Interviewer: A phenylalanine in a target loop meets several binder side chains at once. The target is an SH3b domain-containing protein from Acetobacteraceae, and the design is a 91-residue minibinder.

Target: MFFRKLSFAAFAGMSLACVSSHALAAGPKPVKPLQGYKCLAIDAPDSVMMDFNNPIPLRSAPNDHAPVIAPASAILAVNDPEQLDNGYVKSMNFAFKPGWVPTKWLKEYSEVHPGNTCAPYIMNDGKLGFKFGH

Starting binder: GEKRARLAKYKTLENGLEIHRSLIELEAHKHGIEDVFIPWPDEADDPDDVDVEELRDILKYLKALGKKYPELKKRVDKAIEIIEEILELVE

The two are predicted to dock like this:
């Protein structure tokens, strides 16, 4: 019998390390780099980004007919080097669900945000996140 | 029916929230604010499974964030609107 979804990373603070109990105290923090991955950024107008009914998609397969799993994040973790197929790049969402994102609005992170760095990370809440620098 | 429409609206709002998850962090980074990591809730497949108290905690966090960093207020306010719409839908 496992411990009913208790956090296994927060040994001493298991009952006290609930992120949802005090959002004001701290947000999640990067703990481990996602090795072999790099950042891409979406460079698209707000009219595209804010179309919640038809988001830039994370699809289950690299084609326009595949089901949409989730909206693509504005910052994407992709393999380094990229896995490309049919105008799509292999990526994932914040819950590490794998999928494919169309490449037409994607650029290297530093191209969209000059002078800034980005690296994909595993966060202390078990989700995908990013560590930024200058 | 009505249940299908409610689910569809929830999925649209959840898409908007997930998009804003990364937009707020990105906006912060553009302004040299590197430690803004919002404790977003896990996805719920159904509006009836939404953790209302978790969303209310996120609202408090976002409101404090928008006050602390006026540079983020536009993106933060939109995320607040989306969460308030989700809460209206599930309550």
């Amino acid at each position: 019998m496992f411990f009913r979804k208790l956090s296994f990373a927060a040994f001493a603070g298991m009952s006290l390390a609930c992120v949802s109990s005090h959002a004001l105290a701290a947000g999640p923090k990067p703990v481990k780099p996602l090795q072999g991955y790099k950042c891409l950024a979406i460079d698209a107008p707000d009219s595209v980004m804010m179309d919640f009914n038809n988001p830039i998609p994370l699809r289950s397969a690299p084609n326009d007919h595949a089901p949409v799993i989730a909206p693509a994040s504005a910052i994407l973790a992709v393999n380094d080097p990229e896995q490309l197929d049919n105008g799509y790049v292999k990526s994932m969402n914040f819950a590490f669900k794998p999928g494919w994102v169309p490449t037409k609005w994607l650029k290297e992170y530093s191209e969209v945000h000059p002078g800034n760095t980005c690296a994909p990370y595993i966060m202390n809440d078990g989700k995908l996140g990013f560590k930024f620098g200058h | 029916g009505e249940k299908r429409a409610r689910l569809a609206k929830y999925k649209t709002l959840e898409n908007g929230l997930e998009i804003h998850r990364s937009l707020i962090e990105l906006e912060a980074h553009k302004h040299g604010i590197e430690d803004v990591f919002i404790p977003w809730p896990d996805e719920a497949d159904d509006p009836d499974d939404v953790d209302v108290e978790e969303l209310r905690d996120i609202l408090k966090y976002l409101k404090a964030l928008g006050k602390k960093y006026p540079e983020l207020k536009k993106r933060v306010d939109k995320a607040i609107e989306i969460i308030e719409e989700i809460l209206e839908l599930v309550e």

What does the interface look like?

Designer: That residue is Phe52. The binder's first helix runs from there past the target's Ala74 to Tyr109 and Phe132, and the following loop reaches the target's Pro28 and Lys127. Every structure and outcome here is computed, not measured. Each variant is built on the incumbent, the best design so far, and compared with it.

Interviewer: The binder's Tyr61, in helix 2, grazes the target's Leu24 and Gly27. Could Tyr61Arg boost binding?

Designer: No, predicted binding stays level, so Tyr61 remains. Arginine only brushes target residues 24 to 26, apparently trading one marginal contact for another.

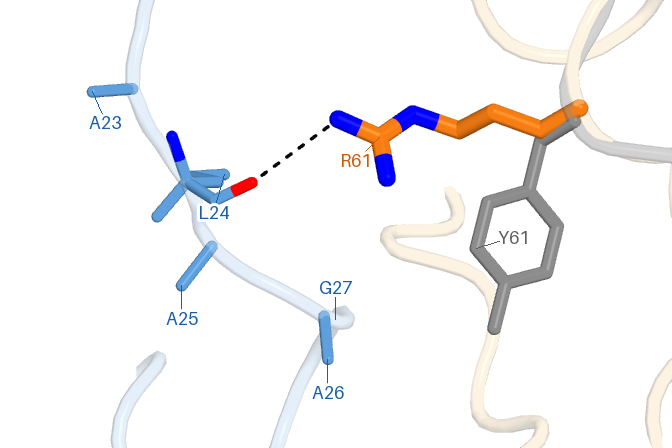
Tyr61Arg near target Leu24 to Gly27, with the old side chain gray, the new one orange and target residues blue. Dashes in these pictures mark polar contacts in a single prediction; the text counts only contacts that most of the models share.

Interviewer: The binder's Asn15 and Ser22 hydrogen-bond to the target backbone at Phe52 and Ala74, and its Asp42 pairs with Lys127. Does Asn15Val+Ser22Asp+Asp42Pro make it less effective?

Designer: Yes, far less in the prediction, which finds no reliable pose. Disturbing these polar anchors together may be too much, though their shares can't be separated.

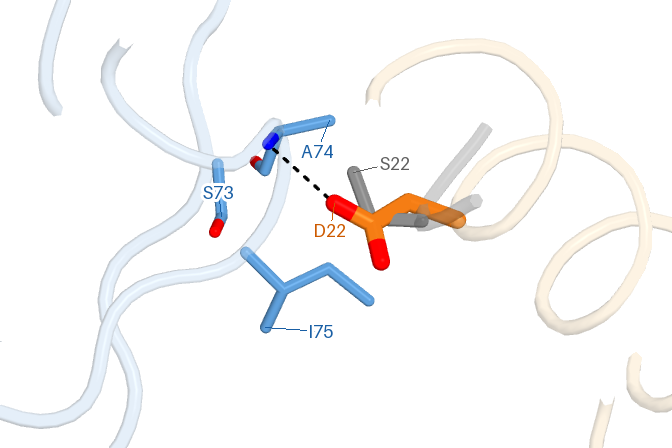
Ser22Asp beside target Ser73, Ala74 and Ile75.

Interviewer: The binder's Asp57, in helix 2, has no lasting target contact. Does Asp57Glu outperform the incumbent?

Designer: Yes, it is predicted to, and becomes the incumbent. Glutamate makes no steady contact either, and the binder's Arg75 loses its salt bridge to Asp46, so contacts don't explain the gain. Glutamate's greater preference for helices may help.

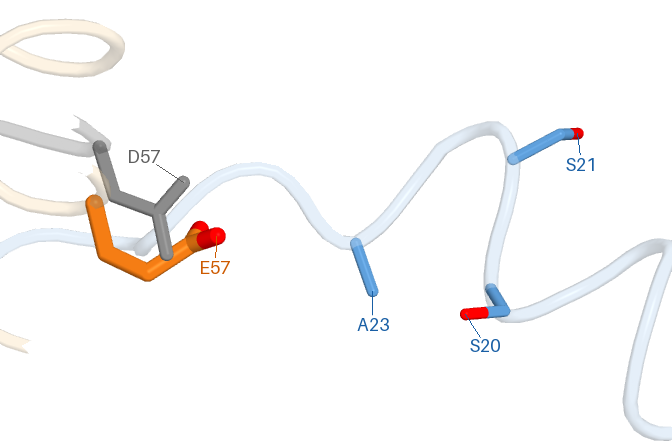
Asp57Glu with target Ser20, Ser21 and Ala23.

Interviewer: In the binder's loop, Asp35 has no steady partner, and Trp40 skims the target's Phe94 and Lys127. Does Asp35Glu+Trp40Lys gain or lose affinity?

Designer: It gains predicted affinity, and both mutations carry forward. Lys40 lies against Phe94, and its backbone hydrogen-bonds to Lys127, while Glu35 stays unengaged. The binder's Glu18 also gains a hydrogen bond to Ser73. A flexible lysine may fit better than a bulky ring, but neither mutation is isolated.

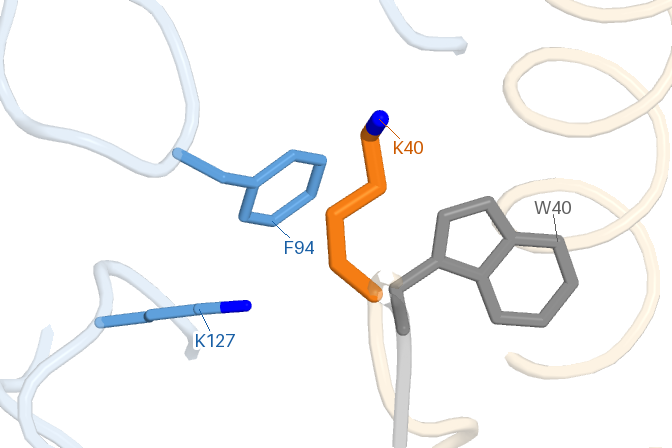
Trp40Lys beside target Phe94 and Lys127.

Interviewer: The binder's Glu43, in that loop, hydrogen-bonds to the target's Asn93. Is Glu43Gln bad news?

Designer: Neither good nor bad, by prediction, so Glu43 stays. Glutamine merely brushes Ile69, Asn93 and Phe94, suggesting that the charge and hydrogen bond are dispensable here.

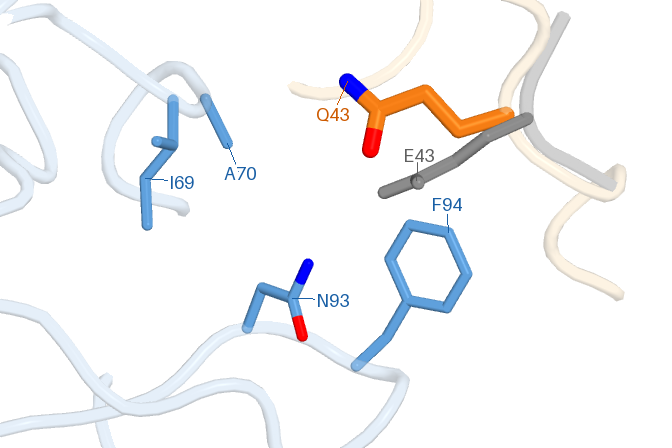
Glu43Gln near target Ile69, Asn93 and Phe94.

Interviewer: The binder's Gly16 grazes Phe52, its Glu34 hydrogen-bonds to the target's terminal His134, and its Glu43 to Asn93. True or false: Gly16Ser+Glu34Gln+Glu43Tyr changes binding very little.

Designer: False; predicted binding deteriorates sharply. Ser16 meets Phe52 and Tyr43 meets Phe94, but Gln34 keeps only Gly133, and the bonds to His134 and Asn93 vanish. Crowding at Phe52 or a looser hold on the target's tail could be responsible.

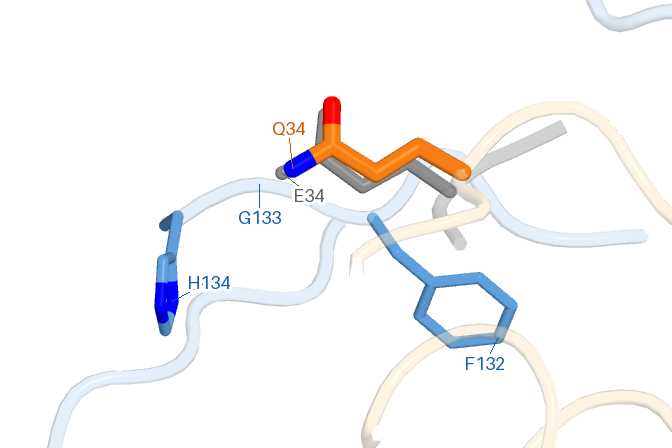
Glu34Gln beside target Phe132, Gly133 and His134.

Interviewer: Ile38, in the binder's loop, hardly reaches the target's Pro28. Could Ile38Phe strengthen binding?

Designer: No, it is predicted to weaken binding greatly. The ring gets no better purchase on Pro28, and the binder's neighboring Phe37 loses Phe130. I infer that the bulk disturbs the loop's shape.

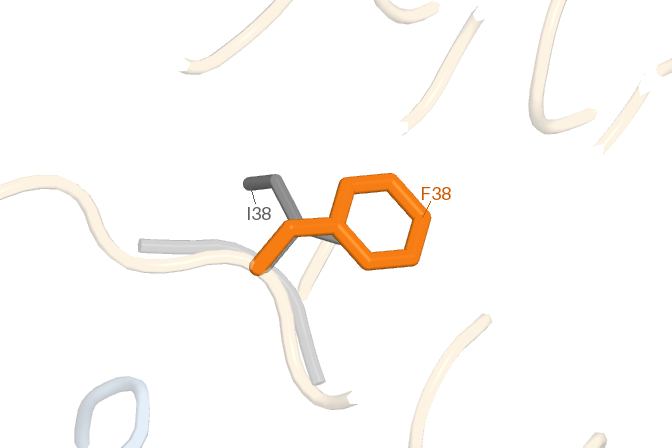
Ile38Phe, with no target residue close enough to be drawn.

Interviewer: The binder's Lys30 skims the target's His113 and Asn116, its Asp42 pairs with Lys127, and its Glu57 has no steady partner. Does Lys30Arg+Asp42Ser+Glu57Val render it less effective?

Designer: Yes, it is modelled as less effective. Arg30 rests on His113, but Ser42 gives up the salt bridge, and Val57 remains unengaged. The lost charge pair or valine's poor fit in a helix might contribute.

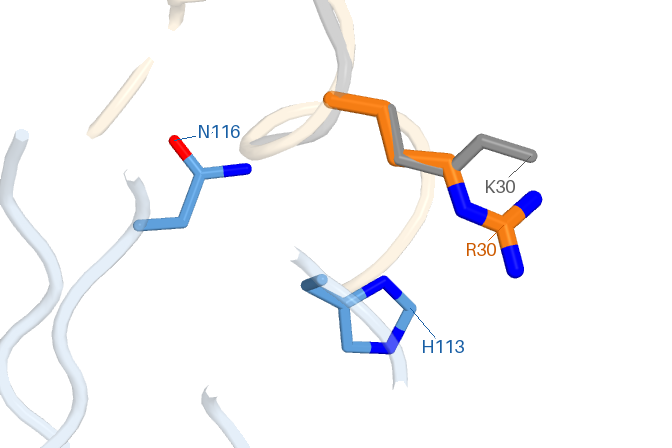
Lys30Arg beside target His113 and Asn116.

Interviewer: The binder's Asn15 bonds to Phe52 and its Glu18 to Ser73, while its Phe37 lies among the target's Pro28, Pro30, Met123, Phe130 and Phe132. Does Asn15Met+Glu18Gln+Phe37His outperform the incumbent?

Designer: No, it is predicted to underperform badly. Met15 touches Pro55 and Pro71, Gln18 keeps Pro71, and His37 holds the patch except for Phe130. Both helix hydrogen bonds are gone, which plausibly outweighs the added packing.

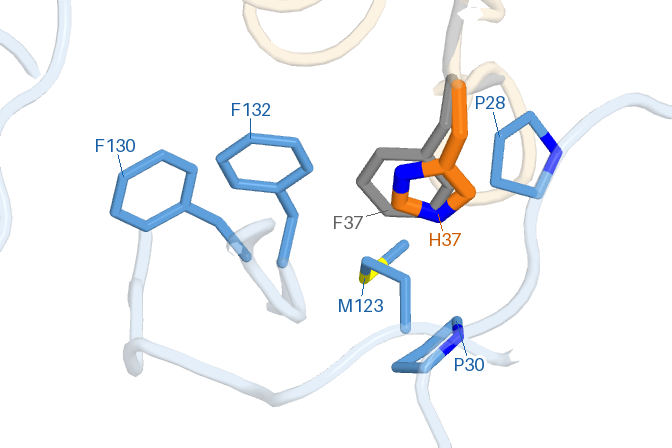
Phe37His among target Pro28, Pro30, Met123, Phe130 and Phe132.

Interviewer: Besides Phe37 in that patch, the binder has Tyr61 against Gly27 and Arg75 grazing Met50. Tell me whether Phe37Trp+Tyr61Gln+Arg75Pro gains or loses affinity.

Designer: It loses a great deal of predicted affinity, and the pose shifts. Trp37 reaches only Gly27 and Pro28, Gln61 makes glancing contact, and Pro75 nothing steady. The binder's His29 loses packing against Tyr109 and Asn116. An oversized ring or a proline within helix 3 could be the cause.

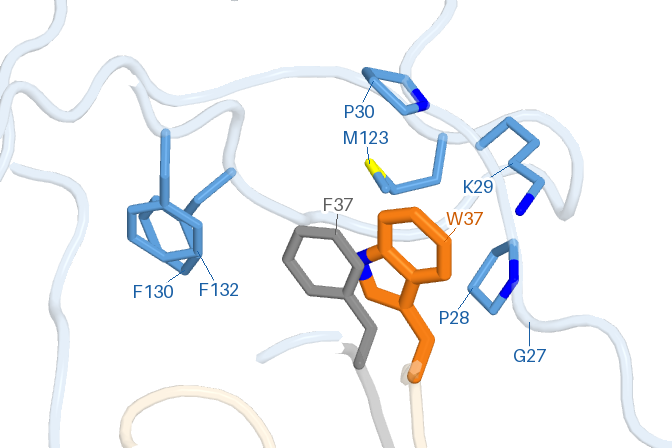
Phe37Trp with target Gly27, Pro28, Met123, Phe130 and Phe132.

Interviewer: The binder's Gly16, in helix 1, just brushes Phe52. Is Gly16Ile alone bad news?

Designer: Yes, very bad in the prediction, with no dependable placement of the binder. Glycine probably leaves room for the target's ring, which a branched side chain takes away.

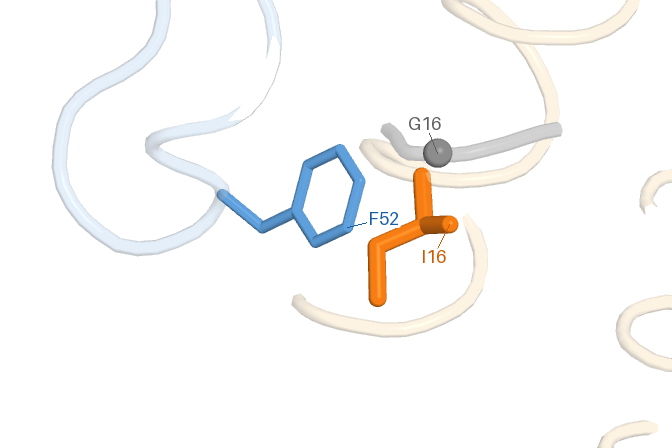
Gly16Ile beside target Phe52.

Interviewer: The binder's Asp42 forms its salt bridge with Lys127. True or false: Asp42Pro alone makes little difference.

Designer: False; computed binding deteriorates. Proline holds no steady contact, and the binder's Glu34 loses its bond to the His134 backbone. Removing the charge while stiffening the loop may explain it.

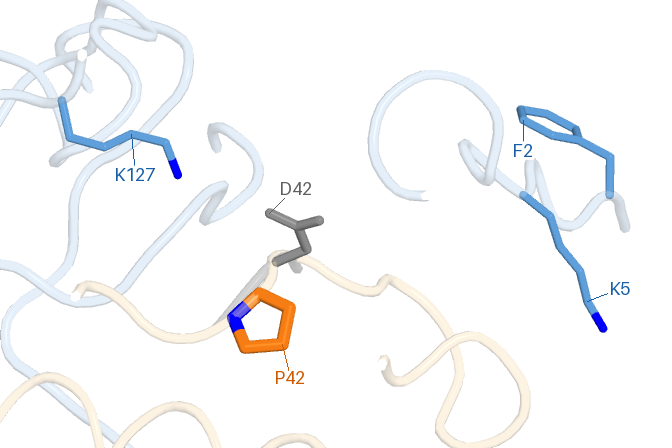
Asp42Pro with target Phe2, Lys5 and Lys127.

Interviewer: The binder's Ser22 sits against Ser73 and Ala74, its Phe37 in the nonpolar patch, and its Tyr61 on Gly27. Could Ser22Glu+Phe37Leu+Tyr61Lys boost binding?

Designer: No, predicted binding falls drastically, and no convincing pose emerges. Both variants with an acid at position 22 end this way, hinting that a small neutral residue suits it, though other mutations accompany each.

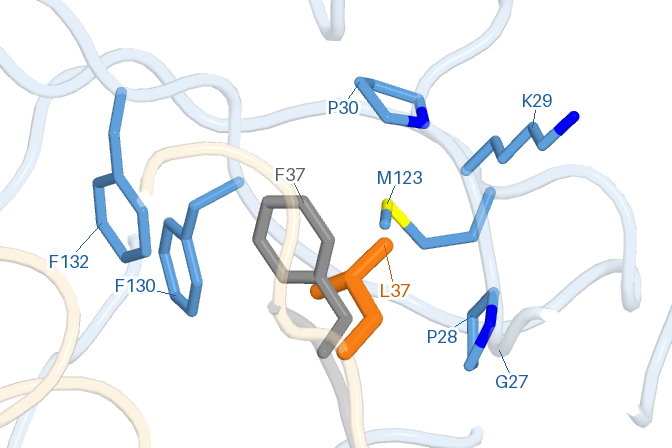
Phe37Leu laid onto the incumbent's pose, near target Pro28, Met123, Phe130 and Phe132.

Interviewer: In the binder's loop, Glu34 bonds to His134, Ile38 grazes Pro28, and Pro41 grazes Lys127. Does Glu34Met+Ile38Phe+Pro41Trp make the binder less effective?

Designer: Yes, far less by prediction. Met34 lies along Phe132 to His134 without hydrogen bonds, while Phe38 and Trp41 only skim Pro28 and Phe94. Ile38Phe is very costly alone, so this says little about the others.

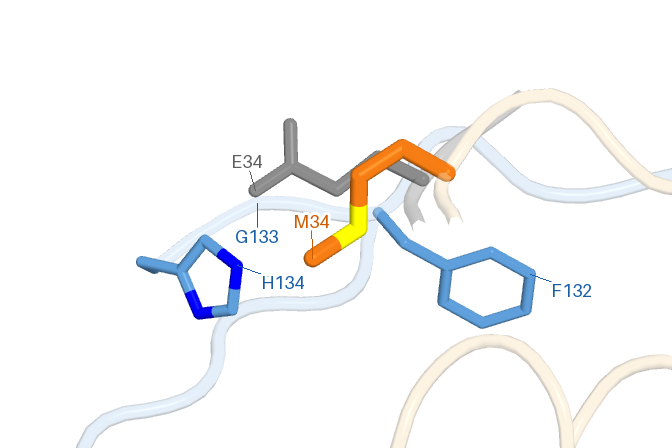
Glu34Met beside target Phe132, Gly133 and His134.

Interviewer: Take the binder's Gly16 again, lightly touching Phe52. Does Gly16Lys outperform the incumbent?

Designer: No, it underperforms in the model. Lysine rests against Phe52, but the binder's Ile19, His20 and Ser22 lose Met49, Met50 and Ser73, respectively. It seems to wedge the helix away, with flexibility perhaps making it less damaging than isoleucine.

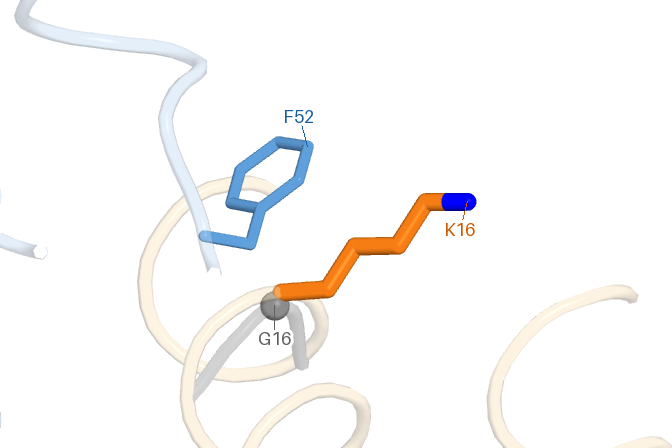
Gly16Lys beside target Phe52.

Interviewer: The binder's Gly16 borders Phe52, its Ile19 contacts Met49 and Phe52, and its Asp42 pairs with Lys127. Does Gly16Leu+Ile19Trp+Asp42Tyr gain or lose affinity?

Designer: It loses heavily in the prediction, leaving no trustworthy pose. That fits crowding around Phe52, though no single mutation can be blamed.

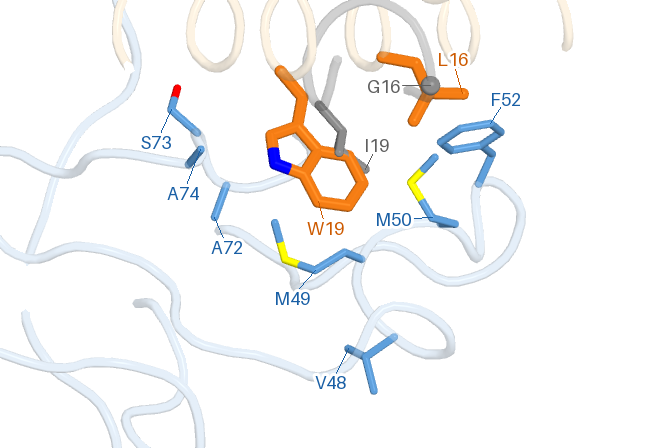
Ile19Trp and Gly16Leu near target Met49, Met50, Phe52 and Ala74.

Interviewer: The binder's His20 rests on Met50 and Phe52, its Phe37 fills the patch around Met123, and its Asp42 pairs with Lys127. Is His20Thr+Phe37Asn+Asp42Ser bad news?

Designer: No, it's predicted to be good news, giving a new incumbent. Yet all three touch less: Thr20 skims its old partners, Asn37 keeps only Pro28 and Met123, and Ser42 grazes Lys127. Elsewhere on the binder, Glu54 takes over the Lys127 salt bridge, Ile19 regains Pro71, and His29 adds a backbone hydrogen bond to Asn116. Smaller side chains may let the binder settle better, but the credit belongs to the set.

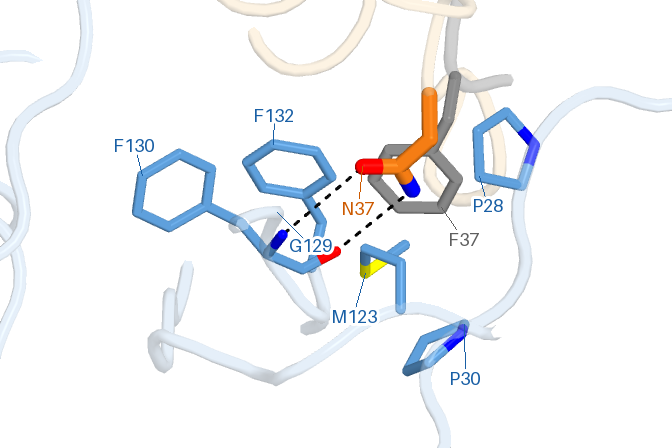
Phe37Asn with target Pro28, Pro30, Met123, Phe130 and Phe132.

Interviewer: The binder's Ile19 contacts Met49, Phe52 and Pro71, its His29 bonds to Tyr109, Asn116 and Gly133, and its Glu34 to His134. True or false: Ile19Trp+His29Ser+Glu34Thr changes binding very little.

Designer: False; predicted binding deteriorates greatly. Trp19 spreads onto Ile42, Pro55, Ile56, Ala72 and Ala74, but the binder's Thr12 and Asn15 lose their hydrogen bonds to Asn53 and Phe52. Ser29 loses Gly133, and Thr34 loses His134. Extra packing apparently cannot make up for weakened anchors at both ends.

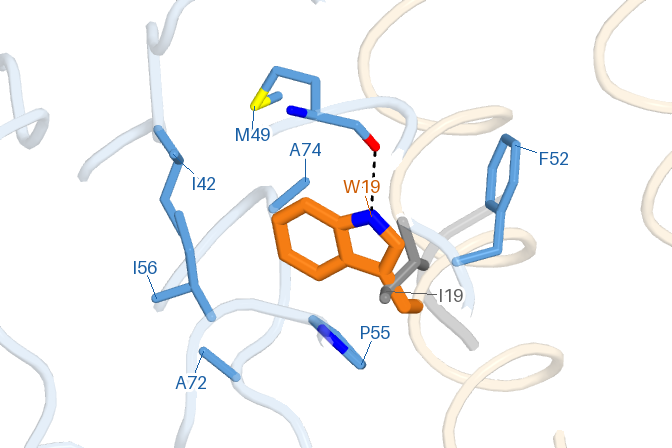
Ile19Trp among target Ile42, Met49, Phe52, Pro55 and Ala74.

Interviewer: Which design comes out best?

Designer: The one carrying His20Thr+Asp35Glu+Phe37Asn+Trp40Lys+Asp42Ser+Asp57Glu. It is predicted to bind far better than the starting design, with a confidently modelled interface.

Final binder: GEKRARLAKYKTLENGLEITRSLIELEAHKHGIEEVNIPKPSEADDPDDVDVEELREILKYLKALGKKYPELKKRVDKAIEIIEEILELVE

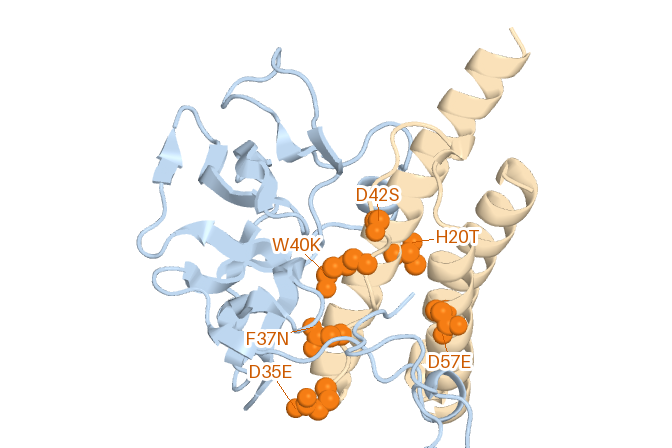
The final complex, with the target pale blue, the binder pale orange and side chains that differ from the start as orange spheres.

Interviewer: What does this target want from a binder?

Designer: The predictions favor a closely seated first helix, with glycine at 16 leaving room for the target's Phe52, and moderate hydrophobic residues at 19, 23 and 26 covering Met49, Ala74 and Ile75. Polar partners hold it in place: Thr12 for Asn53, Asn15 and a small Ser22 for the target backbone, Glu18 for Ser73, His29 for Tyr109, and the loop's Glu34 for His134. Their individual worth is uncertain, since none is changed alone.

In the binder's loop, the predictions favor keeping isoleucine at 38, with Lys40 against Phe94 and an acid, from position 42 or 54, within reach of Lys127. Position 37 need not be aromatic, at least alongside Thr20 and Ser42. They disfavor larger residues at 16, phenylalanine at 38, proline at 42 and, more tentatively, acids at 22, tryptophan at 19 and trading hydrogen bonds for bulk.